Antibody Fv design against a transducin/WD40 repeat-like protein

This site asks a binder to match acidic and basic side chains, small nonpolar patches and exposed backbone, all spread over neighboring strands and loops. The target is a transducin/WD40 repeat-like superfamily protein from flowering plants (Mesangiospermae). All structures and outcomes here are computed, and none has been checked by experiment.

Target: MTDSSMVIDFGELPFDVDFHPTSPLVAAGIITGDLLLCPYATDSQPQRVLEVHAHDESCRTLRFINDGHAIVTGSPDCSILSTDVETRSAIARLENAHG

Starting Fv: VH: QVQLQQSGADLVRPGASVKLSCTASGFWFNNDRIHWVKQRPEQGLEWIGRIEEFDSGTKYAPKFQDKATLTADTSSNTAYLQLSSLTSEDTAVYYCGRIHLSGSWGQGTTLTVSS VL: DIVMTQSQKLMSTSVGDRVSITCKASQIIDKLIAWYQQKPGQSPKPLIYLVSKRYTGVPDRFTGSGSGTDFTLTINNVQSDDLADYFCLQHKKKPPTFGAGTKLELK

The prefixes H: and L: mark the binder's heavy and light chains, each numbered sequentially, and residues without a prefix belong to the target. Each step is made on, and compared with, the parent sequence, meaning the best design so far.

Step 1 combines H:N31->R, H:R33->Y and H:F54->Y. H:N31 hydrogen-bonds to the A90 backbone, H:R33 bonds to the H53 backbone and forms a salt bridge with D56, and H:F54 rests against L81, A90 and A92. The predicted call: far worse. The variant cannot be placed reliably on the target. Losing the D56 salt bridge may contribute, but the substitutions cannot be judged separately.

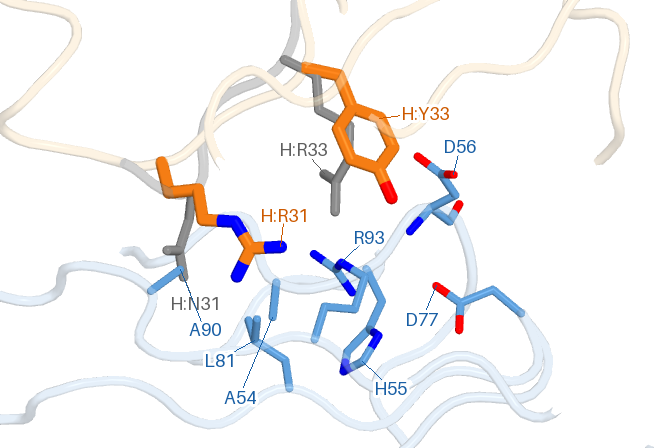
H:N31->R and H:R33->Y laid onto the parent's pose near A54, H55, D56, A90 and R93, with old side chains gray, new ones orange and target residues blue. Each close-up shows one of several predicted models, with close polar atoms joined by dashes; the text follows the consensus of the predictions, so the two can differ.

Step 2 makes H:N30->Y, H:R33->N and L:L32->N. H:N30 touches S89 and bonds to the A90 backbone, H:R33 pairs with D56, and L:L32 lies against I31 and T32. After these substitutions, the predicted affinity is much lower. Again no dependable pose emerges. Both steps remove H:R33, which is suggestive, though neither isolates it.

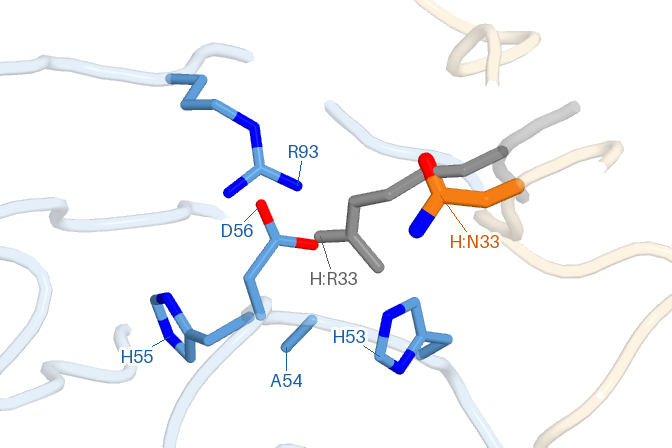
H:R33->N with H53, A54, H55, D56 and R93.

Step 3 is H:D55->N, in CDR-H2, where the aspartate only grazes R93. The variant is predicted to bind better, and it becomes the parent sequence. The asparagine also just brushes R93, so the contacts do not explain the gain.

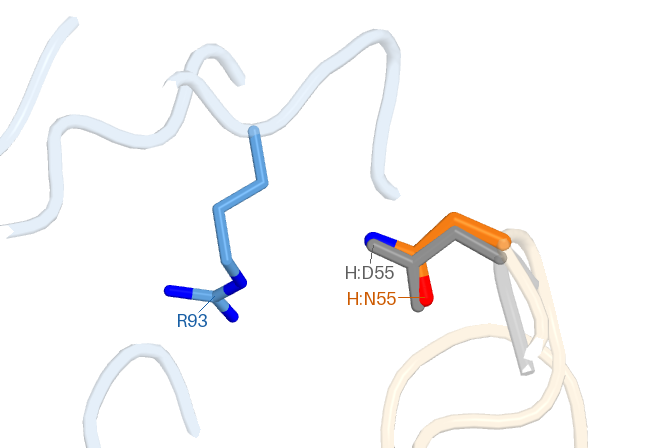
H:D55->N beside R93.

Step 4, H:F54->V, replaces the ring that covers L81, A90 and A92. Modelled affinity is reduced. Valine touches A90, A92 and R93 but misses L81, and new hydrogen bonds from H:R33 and H:N55 to the target backbone do not compensate. The smaller side chain probably buries less of this nonpolar patch.

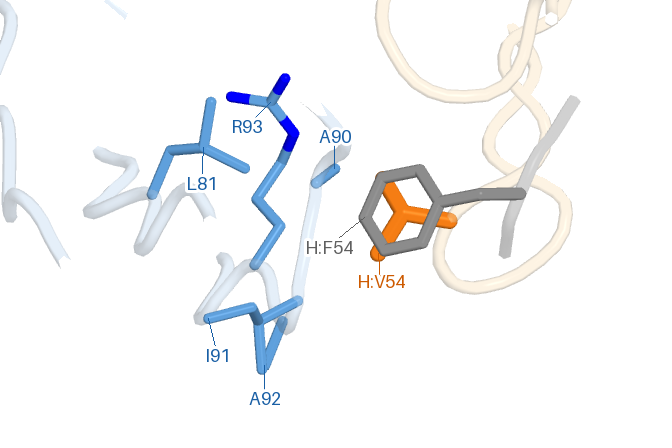
H:F54->V with L81, A90, I91, A92 and R93.

Step 5 is H:E52->F. This CDR-H2 glutamate forms a salt bridge with R93, while also lying near the like-charged E95. If phenylalanine is introduced, binding is expected to weaken. The ring still contacts R93 but cannot pair with its charge, and H:F54 shifts from L81 to I91. The salt bridge seems worth more than any relief from repulsion.

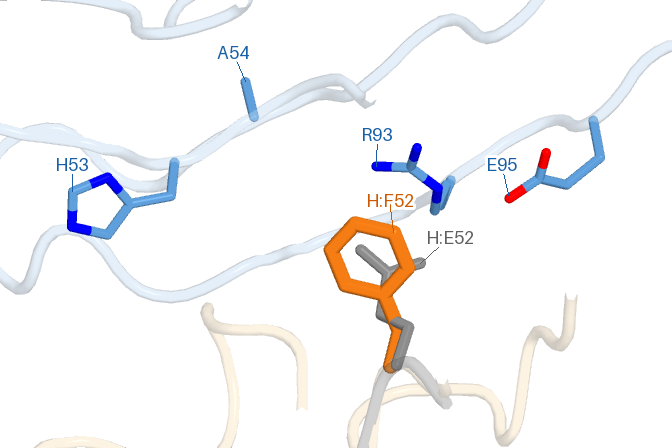
H:E52->F with H53, A54, R93 and E95.

Step 6 makes H:H100->K, L:K94->Y and L:P96->L in the two CDR3 loops. In the parent sequence, H:H100 only skims T32, D34, H53 and H55, L:K94 grazes E57, and L:P96 has no stable contact. Together the substitutions strengthen predicted binding, and all three are carried forward. H:K100 hydrogen-bonds to the backbone of T32, H55 and D56, while L:Y94 lies against D56 and bonds to it. L:L96 stays off the target. Replacing marginal contacts with hydrogen bonds plausibly helps, but no single substitution can take the credit.

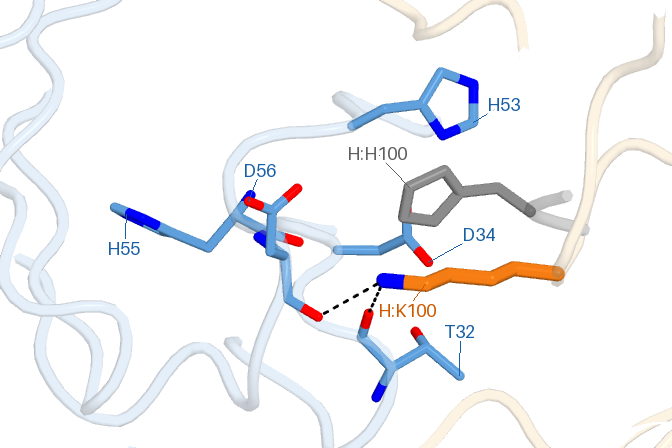
H:H100->K with T32, D34, H53, H55 and D56.

Step 7 tries H:E52->F on the new parent sequence, where the glutamate still pairs with R93. The computed call: far worse. Phenylalanine again merely leans on R93, and H:F54 again trades L81 for I91. A new bond from H:S102 to E51 does not rescue it, which reinforces the case for a negative charge here.

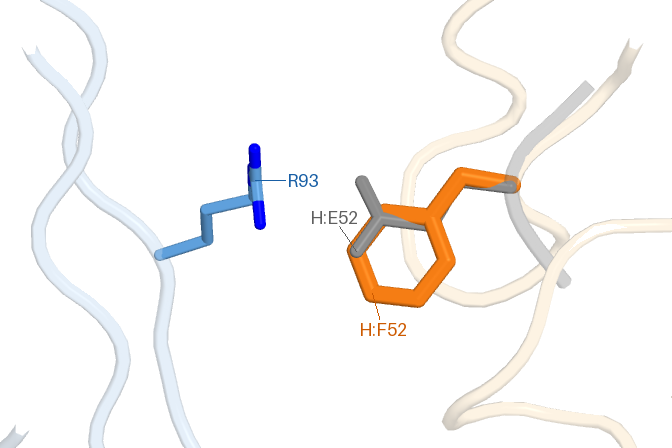
H:E52->F beside R93.

Step 8 is H:R33->K, in CDR-H1. The arginine bonds to the backbone of H53 and A54, touches H55 and pairs with D56. After the substitution, modelled affinity is lower. Lysine keeps the D56 salt bridge and the H53 bond but loses A54 and H55. Charge alone appears insufficient, perhaps because arginine's broad guanidinium group can engage more of the loop at once.

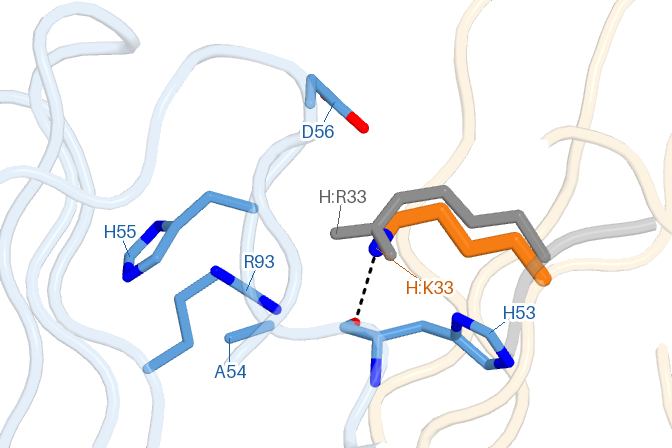
H:R33->K with H53, A54, H55, D56 and R93.

Step 9, L:L32->Y, changes the CDR-L1 leucine that sits against I31 and T32. The variant is predicted to bind much worse. Tyrosine bonds to the I31 backbone but gives up the leucine's packing. L:D30 also loses I31, and L:K31 loses its salt bridge with E12. The larger ring probably pushes this loop out of position.

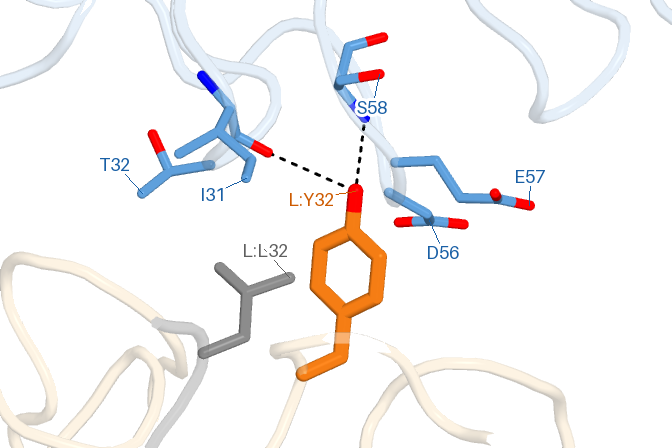
L:L32->Y with I31, T32, D56, E57 and S58.

Step 10 is H:N55->D, restoring the starting residue where asparagine makes only glancing contact with R93. Predicted affinity is improved, and the variant becomes the parent sequence. This time the aspartate forms a salt bridge with R93, and H:N31 gains bonds to the H53 and A54 backbone, although H:R33 loses A54 and H55. Step 3 favored the opposite substitution, so aspartate seems to pay only when the surrounding pose lets it pair with R93.

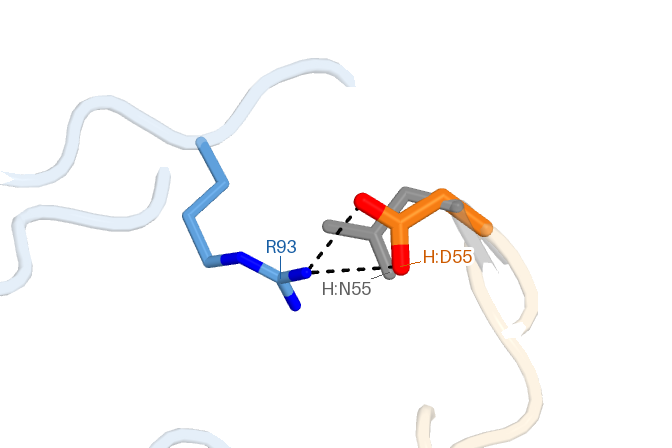
H:N55->D beside R93.

Step 11 is H:W28->N, at a CDR-H1 tryptophan with no lasting target contact. If asparagine is introduced, binding is expected to weaken. It makes no stable contact either, but H:N30 loses its hydrogen bonds to the E51 and H53 backbone, and H:N31 loses its bond to H53. H:R33 regains A54 and H55. The tryptophan may act indirectly, by shaping the loop.

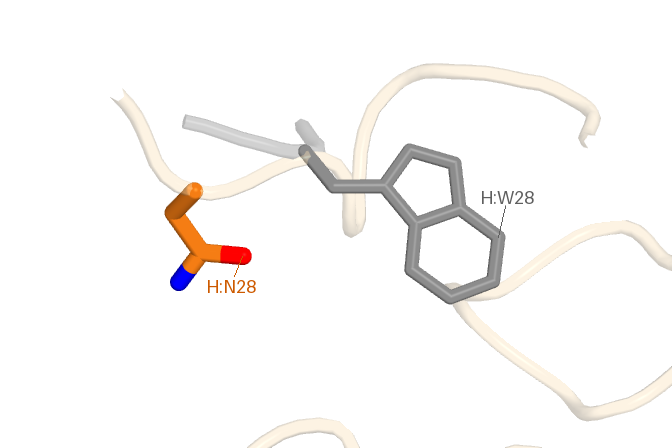
H:W28->N, with the parent laid onto the new pose and no target residue close enough to draw.

Step 12, H:D32->Y, replaces a CDR-H1 aspartate that rests against H53. The substitution greatly weakens predicted binding. Tyrosine finds no steady partner, H:N30 loses its bonds to E51 and H53, and H:N31 loses A54. The bulky ring probably does not fit this arrangement of the loop.

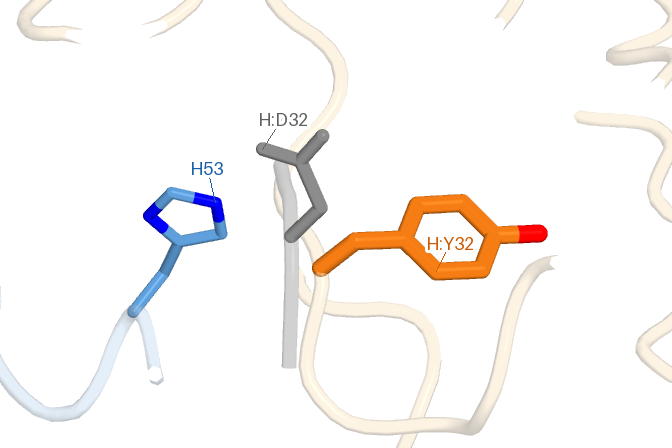
H:D32->Y beside H53.

Step 13 combines H:W28->N, H:E53->P and L:K31->R. Neither heavy-chain residue holds a target contact, while L:K31 pairs with E12. The predicted call: worse. L:R31 keeps the salt bridge, H:N28 grazes S89 and H:P53 stays clear of the target. H:N31 moves toward S89 and A90, and the CDR-H1 bonds lost in step 11 disappear again. H:W28->N could account for this, but the other two may contribute.

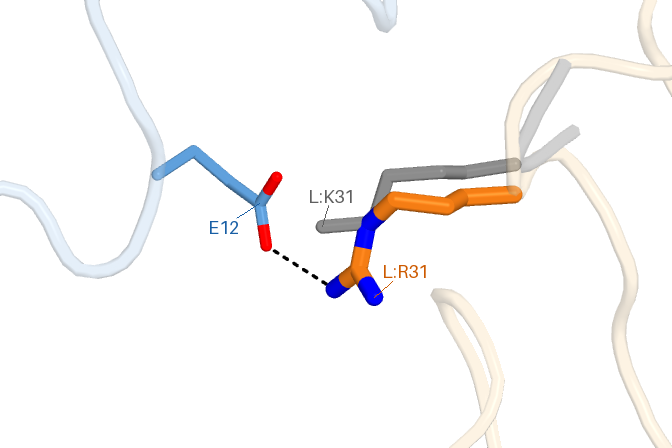
L:K31->R beside E12.

Step 14 makes H:E53->P alone, at a CDR-H2 glutamate with no persistent target contact. After the substitution, computed affinity is lower. Proline makes no contact either, yet H:N30 lets go of E51 and H53, and H:N31 moves from H53 to the backbone of R88 and A90. Proline's restricted backbone may disturb how CDR-H2 supports the neighboring CDR-H1.

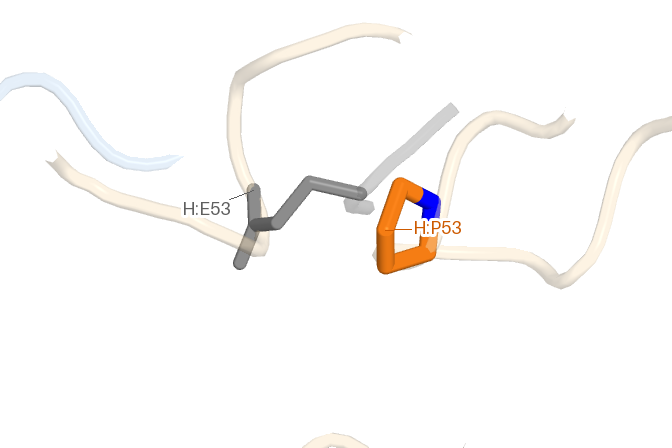
H:E53->P, with no target residue close enough to draw.

Step 15 combines H:W28->N, H:E52->F and L:K31->R. The tryptophan is off the target, while H:E52 pairs with R93 and L:K31 with E12. The variant is predicted to bind worse. H:N28 now bonds to S89 and L:R31 keeps E12, but H:F52 forfeits the R93 salt bridge and CDR-H1 again loses its bonds to E51 and H53. Both heavy-chain substitutions are unfavorable on their own, so the effect of L:K31->R remains unknown.

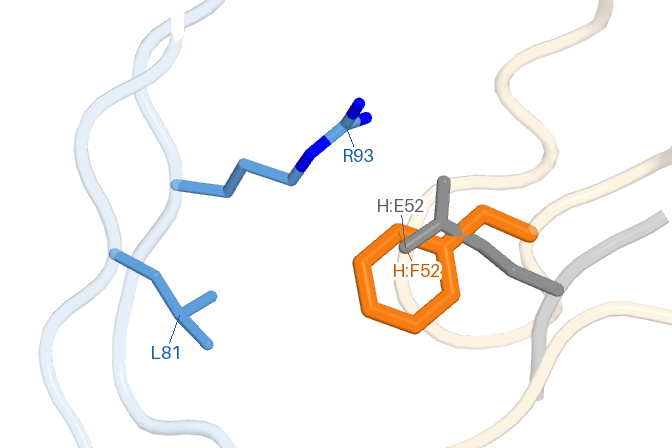
H:E52->F with L81 and R93.

The best design overall comes from step 10. It is predicted to bind far better than the start, with a confidently modelled interface. Because position H:55 returns to aspartate, it differs from the start only by H:H100->K, L:K94->Y and L:P96->L.

Final Fv: VH: QVQLQQSGADLVRPGASVKLSCTASGFWFNNDRIHWVKQRPEQGLEWIGRIEEFDSGTKYAPKFQDKATLTADTSSNTAYLQLSSLTSEDTAVYYCGRIKLSGSWGQGTTLTVSS VL: DIVMTQSQKLMSTSVGDRVSITCKASQIIDKLIAWYQQKPGQSPKPLIYLVSKRYTGVPDRFTGSGSGTDFTLTINNVQSDDLADYFCLQHKKYPLTFGAGTKLELK

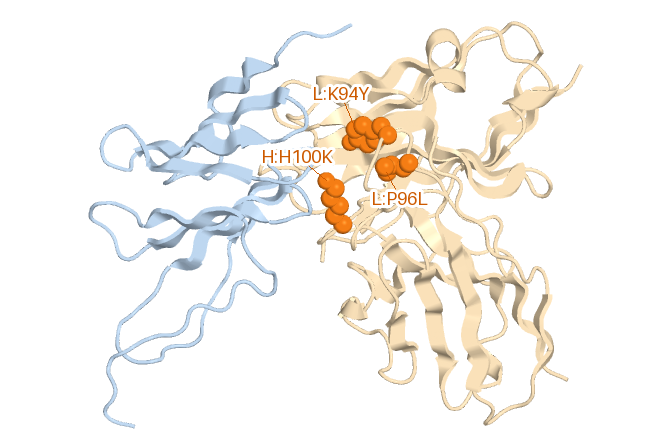
The final complex, with the target pale blue, the binder pale orange and side chains that differ from the start as orange spheres.

The predictions favor a binder that complements the target's charges. R93 calls for glutamate at H:52, joined by aspartate at H:55 when the pose allows pairing. D56 is met by H:R33, where arginine outperforms lysine, and by H:R50. Hydrogen-bonding side chains at H:100 and L:94 also serve this region, as the lysine and tyrosine favored together with L:L96. E12 pairs with L:K31 and L:K53, although their necessity is untested.

The nonpolar contacts favor phenylalanine at H:54, over the stretch from A90 to R93, and leucine at L:32, against I31 and T32. The small polar residues H:N30, H:N31 and H:D32 fit along E51, H53 and A54, apparently with indirect help from H:W28 and H:E53. The predictions argue against tyrosine at H:32 or L:32, valine at H:54, phenylalanine at H:52, asparagine at H:28 and proline at H:53, and against assuming that a residue with no target contact is free to change.